Nanobody substitutions against a Bacillales methyltransferase-domain protein

The surface this nanobody covers is mostly helical and rich in glutamates, with a methionine, an alanine and an arginine among them and loop residues alongside. It belongs to a methylated-DNA-[protein]-cysteine S-methyltransferase DNA binding domain-containing protein from Bacillales.

The target sequence, which may be one domain of the protein: MTPFTERVIQLIQNIPEGKVATYGQIASLAGSPRAARQVVRILHSMSKKYQLPWHRVINAQGKIGLKDEQSYYEQLMRLEAEGIAFGQHDWIDLEIFQWKTDKDRC

The starting nanobody: EVQLVESGGGLVQPGGSLRLSCAASGFTYSASYESWVRQAPGKGLEWIGRISESGSTRYNPSLKSLVTISRDNSKNTLYLQMNSLRAEDTATYYCARVVRDPNYTVYWGQGTTVTVSS

In silico complex, binder last:
């Protein structure tokens, strides 16, 4: 497992309940700001093995990016249960719900 | 062993009513909320509605007049009451439970089939 993959896994495991992160945010925090697609691949391959809170990772538009209907509803159900409020067309307001880390305060 | 088991499906005439049940067993975490979802043959999933732990309900607006979701906490059982059934309500009906584990895991039942036909 690469050091980048280890950092991505650790970051995702640390997303607080009731907050979300974007794929690009995770990639940037893990040291490779342009690697958002790699974060998607890591989530696909590693979420079950490491029991990652994959549902807390969404796209930069504040939307669930999954196309599989069962996975889409599952992510929506988990986020709603954690207190995430959805607007029109299942939009999530990142100003309210995006994870704000200490690194973001620099 | 965690289980969600739907029952009450079958053949019903148009205009009829049917109550589906979803019995939950083996859960160690409390439920956050429970949902009903259906899938007609050859179609995508359609969300029907959900009931929260406190009993608050929310429904798909297109189905709201036809369905009622309730639960019996003493039996750990979720219900879906359907009225004025039509052929288009023919589907497999699934219950889902979101639990309050650290990741808010969603559990799905195996489904019960409702056929609306004269």

All structures and binding effects described here come from calculation, and none has been measured. Numbering runs sequentially along each chain and follows no antibody scheme.

The binder meets the target with its three binding loops, CDR1, CDR2 and CDR3, and part of its framework. Each round makes substitutions in the best binder so far, called the reference, beginning with the sequence above.

1. What happens with Ser32Tyr in CDR1 and Tyr104Gly in CDR3? The pair is predicted to destabilize the complex greatly and is dropped. In the reference, Ser32 only grazes target Ala81, while Tyr104 hydrogen-bonds to target Glu17 and lies against Arg78, Ala81 and Glu82. Glycine has no side chain to replace these contacts, but the variant cannot be placed reliably, and either substitution could be responsible.

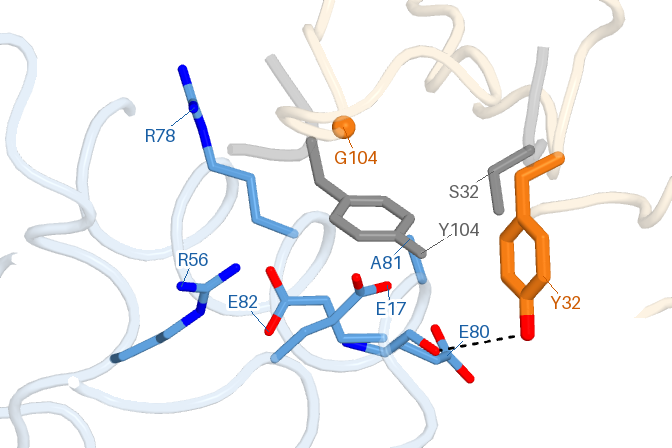
Ser32Tyr and Tyr104Gly, with old side chains gray, new ones orange, and target residues including Glu17, Arg78 and Ala81 blue. The close-ups each come from a single predicted structure, whose polar contacts are dashed; the discussion ignores those that don't recur across predictions.

2. How does Ala96Val, at the start of CDR3, fare? Predicted binding is about the same, so alanine stays. Both side chains touch target Met77. Framework Trp108 meanwhile trades its contact with that methionine for packing and a hydrogen bond with target Glu74, changes that may offset each other.

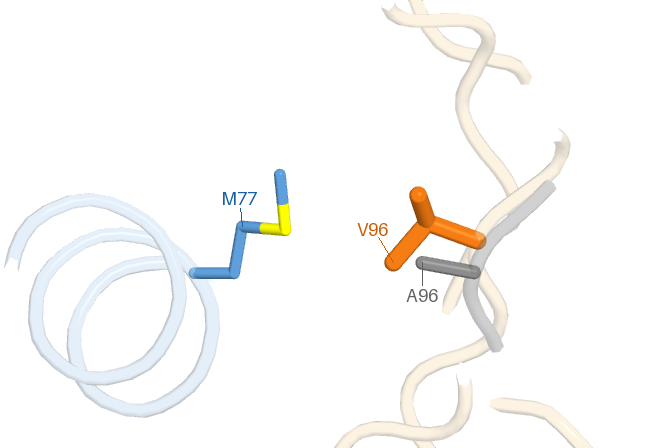
Ala96Val beside target Met77.

3. What does Tyr104Lys do? The calculation shows no clear preference, and the reference keeps tyrosine. Lysine replaces the hydrogen bond to target Glu17 with a salt bridge and still rests against Arg78, Ala81 and Glu82. Its long carbon chain and positive tip seem able to stand in for the ring and hydroxyl.

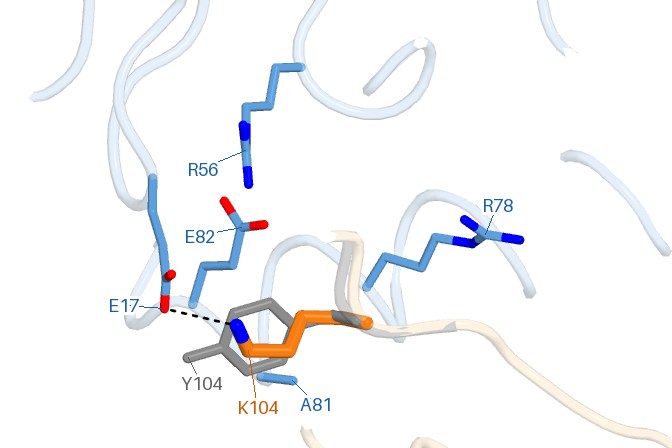
Tyr104Lys with target Glu17, Arg78, Ala81 and Glu82.

4. What if Tyr104Lys comes with Val106Asp, also in CDR3? This pair is strongly disfavored by the calculation and is set aside. Val106 normally nestles against target Glu74, Met77 and Arg78, and no dependable arrangement emerges for the variant. Since Tyr104Lys alone changes little, aspartate is the likely cause, perhaps because it puts a negative charge against methionine and glutamate.

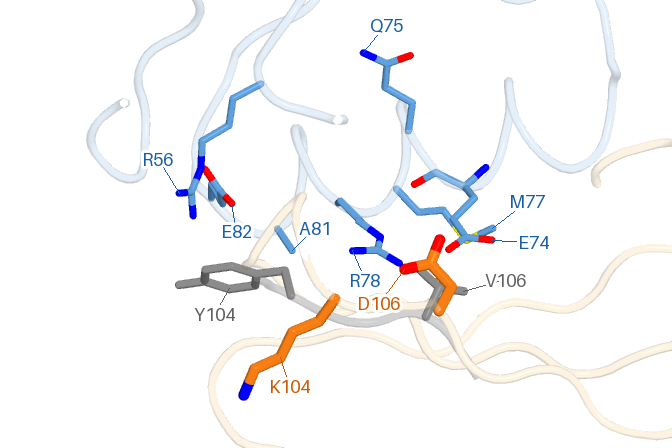
Tyr104Lys and Val106Asp laid onto the reference pose, near target Glu74, Met77 and Arg78.

5. What is the effect of Arg58Lys in CDR2? It is predicted to stabilize the complex, and the variant becomes the reference. Both residues form a salt bridge with target Glu80. Lysine carries its charge on a smaller group, but the contacts do not explain its advantage.

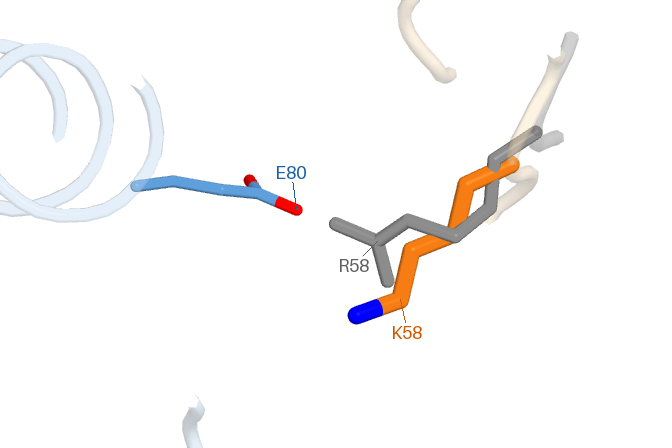
Arg58Lys beside target Glu80.

6. How do Pro102Tyr and Thr105Asp act together in CDR3? Computed binding hardly moves, and neither is kept. Proline's faint contact with target Arg56 gives way to a hydrogen bond from tyrosine to the backbone of target Gln13. Aspartate forms a salt bridge with target Arg78, which threonine only brushes, and binder Trp108 gains packing and a hydrogen bond with target Glu74. The cost of stripping water from polar groups may cancel these gains.

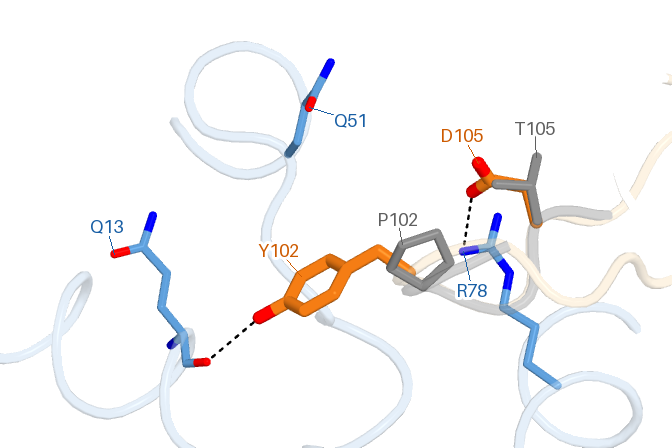
Pro102Tyr and Thr105Asp with target Gln13, Gln51 and Arg78.

7. What follows from Val106Ile? The variant is predicted to bind much more weakly, so valine remains. Isoleucine touches the same target residues, Glu74, Met77 and Arg78, and binder Trp108 gains a hydrogen bond to that glutamate. These contacts do not account for the loss, though the extra carbon may crowd a close fit.

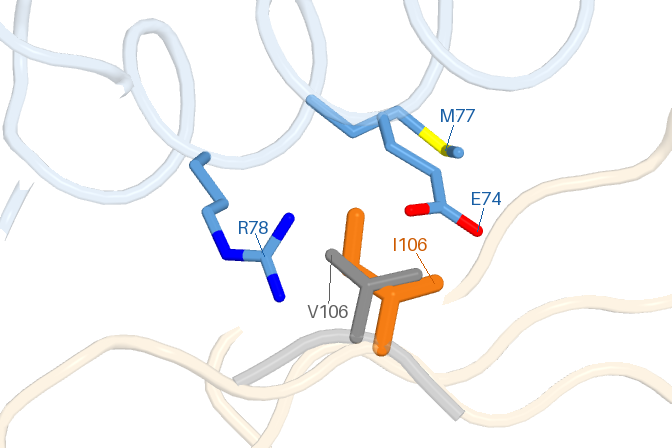
Val106Ile against target Glu74, Met77 and Arg78.

8. And Val106Gln? It is computed to be highly unfavorable and is discarded. With no trustworthy placement for the variant, its contacts are unknown. Glutamine is longer and more polar than valine, and probably suits the space against target Met77 poorly.

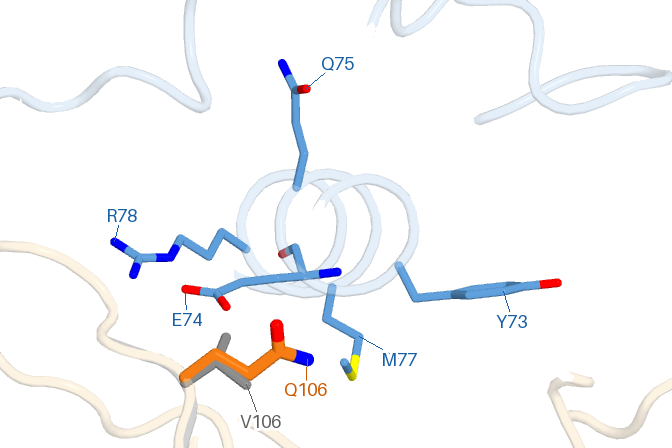
Val106Gln laid onto the reference pose, near target Glu74, Met77 and Arg78.

9. What comes of Pro102Glu with Tyr104Glu? The calculation strongly disfavors them, and the reference stands. Proline has little target contact to lose, whereas Tyr104 reaches target Glu17 and Glu82, which could repel a glutamate. That remains an inference, since the variant's binding geometry is uncertain and neither substitution is tested alone.

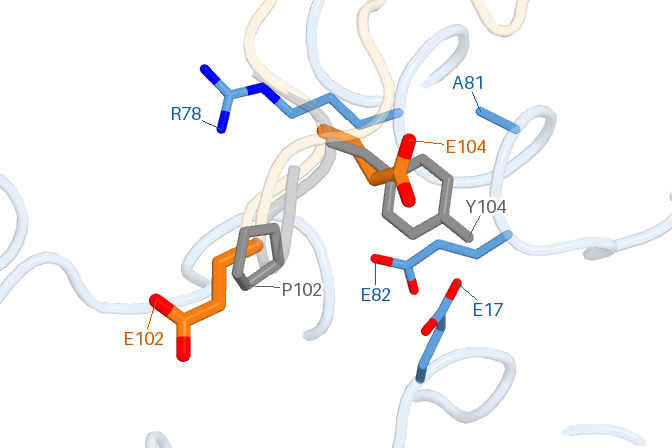
Pro102Glu and Tyr104Glu with target Glu17, Arg78, Ala81 and Glu82.

10. How do Ser32Tyr and Glu34Met fare in CDR1? They are predicted to destabilize the complex severely and are not retained. Ser32 just reaches target Ala81 and binder Glu34 has no steady target partner, so lost contacts explain little, and the variant has no convincing bound model. Both rounds with Tyr32 go badly, hinting at a problem with bulk, though each includes another substitution.

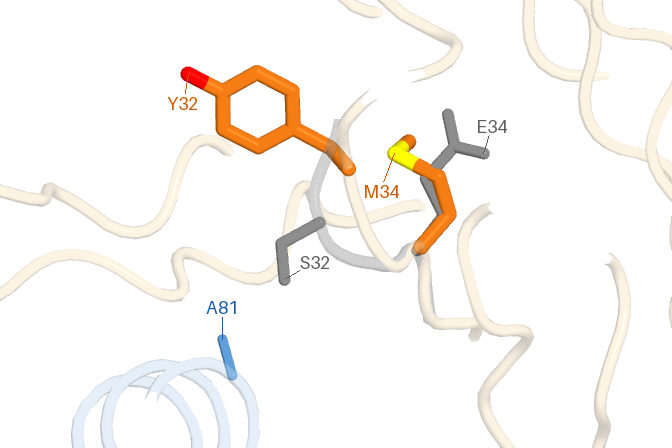
Ser32Tyr and Glu34Met laid onto the reference pose, near target Ala81.

11. What about Asn103Phe with Tyr104Asn in CDR3? Much weaker binding is predicted, and both are dropped. Phenylalanine keeps the main-chain hydrogen bond to target Arg78, but merely leans on target Gln51, whose backbone Asn103 hydrogen-bonds. Asn104 still touches target Arg78 and Glu82 and hydrogen-bonds to the latter, yet loses Glu17 and Ala81. The losses at either position could matter.

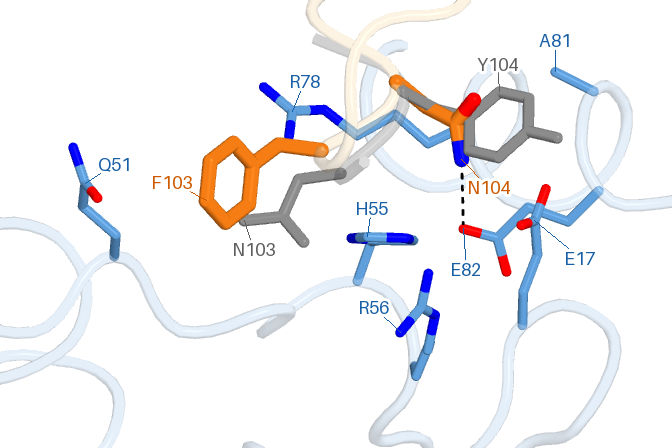
Asn103Phe and Tyr104Asn with target Glu17, Gln51, Arg78 and Glu82.

12. What do Ser32Asp and Tyr33Asn do in CDR1? The variant is predicted to bind more tightly and becomes the reference. Tyr33 lies against target Met77, Glu80 and Ala81, hydrogen-bonding to the glutamate and the methionine's backbone. Asn33 keeps only the Ala81 contact, and Asp32 has no steady target partner. The shrinking contacts do not explain the gain, and neither substitution can take sole credit.

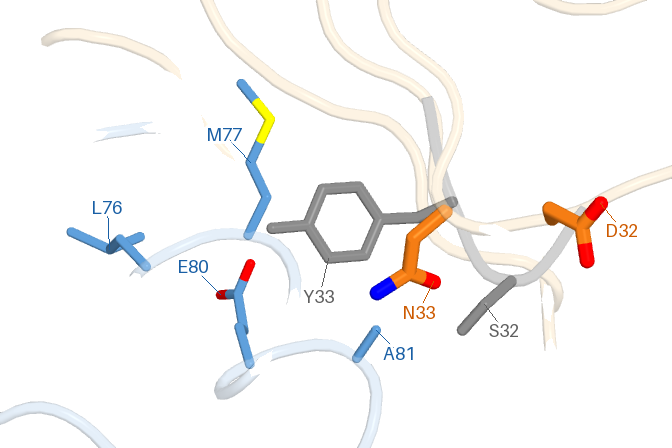
Ser32Asp and Tyr33Asn with target Met77, Glu80 and Ala81.

13. How does the complex respond to Asn103Trp with Val106Glu? The pair is computed to be very unfavorable, leaving the reference unchanged. No reliable binding mode is found. Tryptophan may be too large for asparagine's place by target Gln51 and Pro53, while glutamate brings length and like charge near target Glu74.

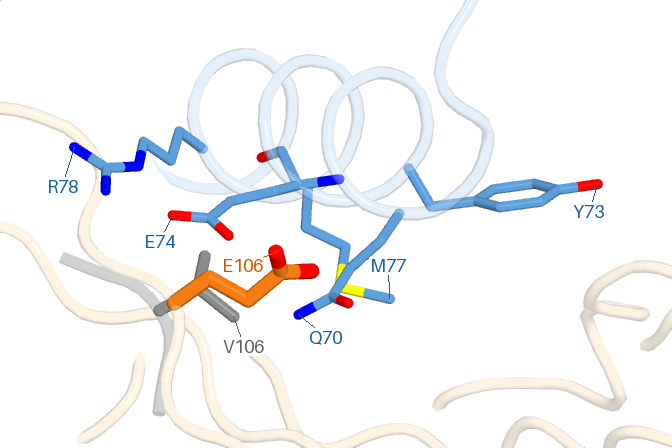
Val106Glu laid onto the reference pose, near target Glu74, Met77 and Arg78.

14. What does Val106Ile do now that the reference carries Asp32 and Asn33? It is again strongly disfavored by the calculation and left behind. Isoleucine keeps valine's partners, and the binder's Tyr104 backbone gains a hydrogen bond to target Arg78. Binder Trp108 gains one to target Glu74 but loses its packing with Gln70. These shifts suggest that extra bulk disturbs the neighboring fit.

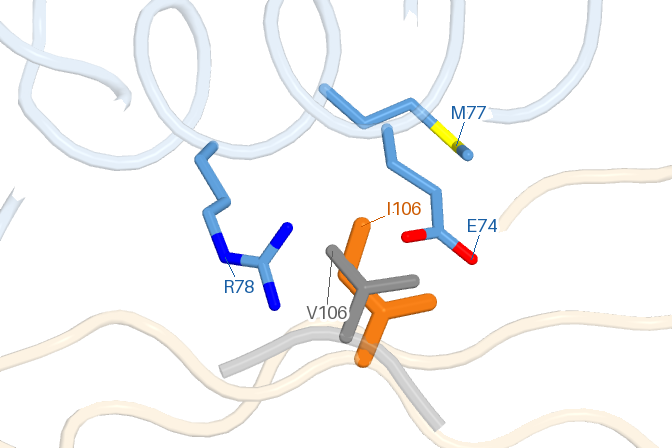
Val106Ile with target Glu74, Met77 and Arg78.

15. What is the result of Asn103Arg? It is predicted to destabilize the complex greatly, so asparagine stays. Asn103 touches target Pro53, hydrogen-bonds to the backbone of target Gln51, and uses its own backbone to bond to target Arg78. The variant cannot be positioned with confidence, but a long, charged side chain probably fails to reproduce this compact arrangement.

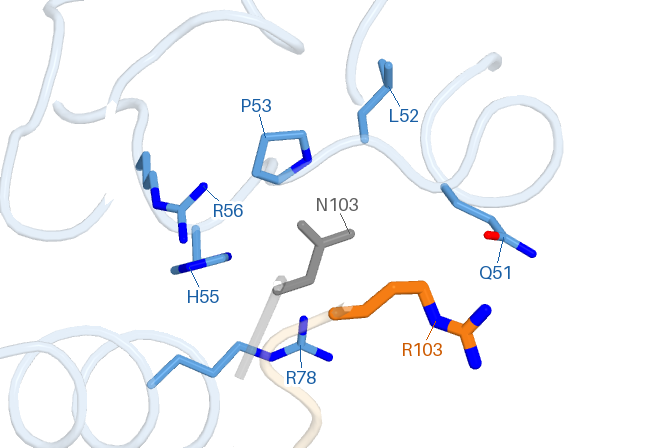
Asn103Arg laid onto the reference pose, near target Gln51, Pro53, Arg56 and Arg78.

16. How do Asn103His and Tyr104Gly compare with the reference? The variant is predicted to bind far more weakly and is set aside. Histidine touches target Gln51 without the hydrogen bond, and glycine loses tyrosine's side-chain contacts, although both bond to target Arg78 through their backbones. Binder Val106 also loses target Met77. New packing and a hydrogen bond between binder Trp108 and target Glu74 apparently cannot compensate.

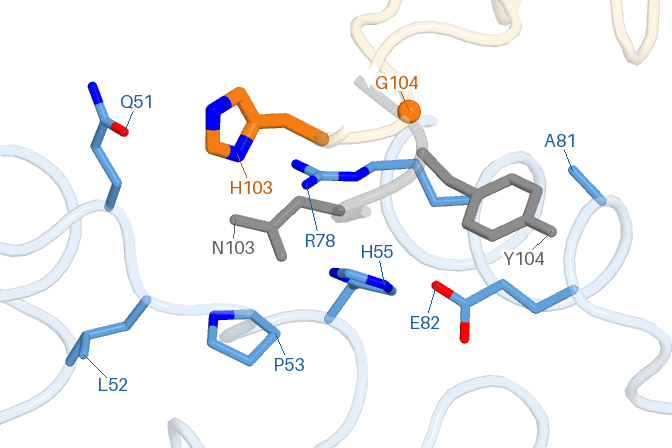
Asn103His and Tyr104Gly with target Gln51, Pro53, Arg78 and Glu82.

17. What happens with Glu53Ser in CDR2 and Pro102Arg in CDR3? The pair is favored by the calculation and joins the reference. Binder position 53 has no steady target contact before or after, and Arg102 makes the same backbone hydrogen bond to target Arg56 as proline. A more positive binder may suit this acidic surface, but the contacts show no cause and the two effects cannot be separated.

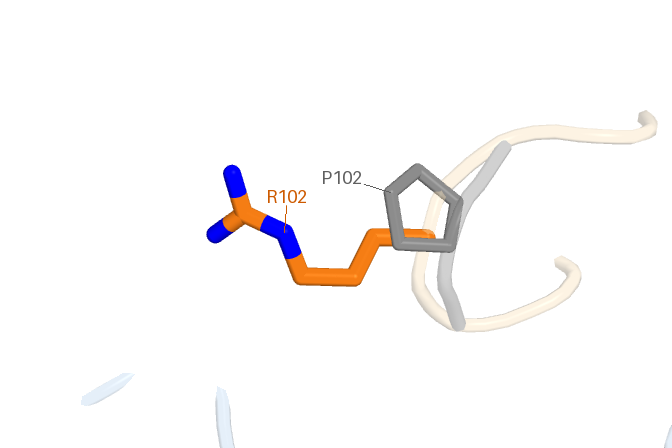
Pro102Arg, with no target residue close enough to be drawn.

The best design overall carries Ser32Asp, Tyr33Asn, Glu53Ser, Arg58Lys and Pro102Arg. It is predicted to bind much more tightly than the starting nanobody, and its interface is modelled with confidence.

Its sequence: EVQLVESGGGLVQPGGSLRLSCAASGFTYSADNESWVRQAPGKGLEWIGRISSSGSTKYNPSLKSLVTISRDNSKNTLYLQMNSLRAEDTATYYCARVVRDRNYTVYWGQGTTVTVSS

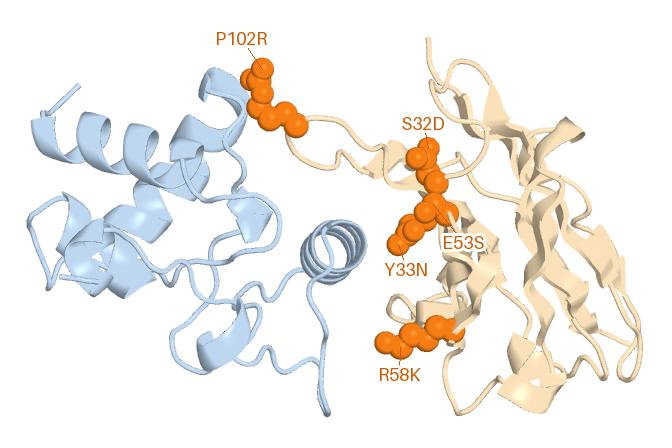
The final complex, with the target pale blue, the binder pale orange, and side chains that differ from the start as orange spheres.

Against this target, the predictions favor a closely fitted CDR3. Binder position 106 does best with small, nonpolar valine against target Glu74, Met77 and Arg78. Position 103 does best with compact, polar asparagine, bonded to the backbone of target Gln51. Position 104 accepts tyrosine or lysine, both able to lie along the helix and reach target Glu17.

Around that loop, binder Ala96, Val98 and Trp108 cover target Met77, while framework Leu45 and Trp47 meet target Tyr73. Of these, only position 96 is varied, and it tolerates valine. Positive side chains suit target Glu80, with arginine at binder position 50 and lysine preferred at 58. Binder Asp32 with Asn33, and Ser53 with Arg102, are favored as pairs.

The predictions argue against larger or polar residues at binder position 106, even isoleucine, and against arginine at 103. Less certainly, because they appear only in pairs, they disfavor aromatic rings at 103, tyrosine at 32, and glycine, asparagine or glutamate at 104. An added hydrogen bond or salt bridge is not by itself a sign of tighter predicted binding.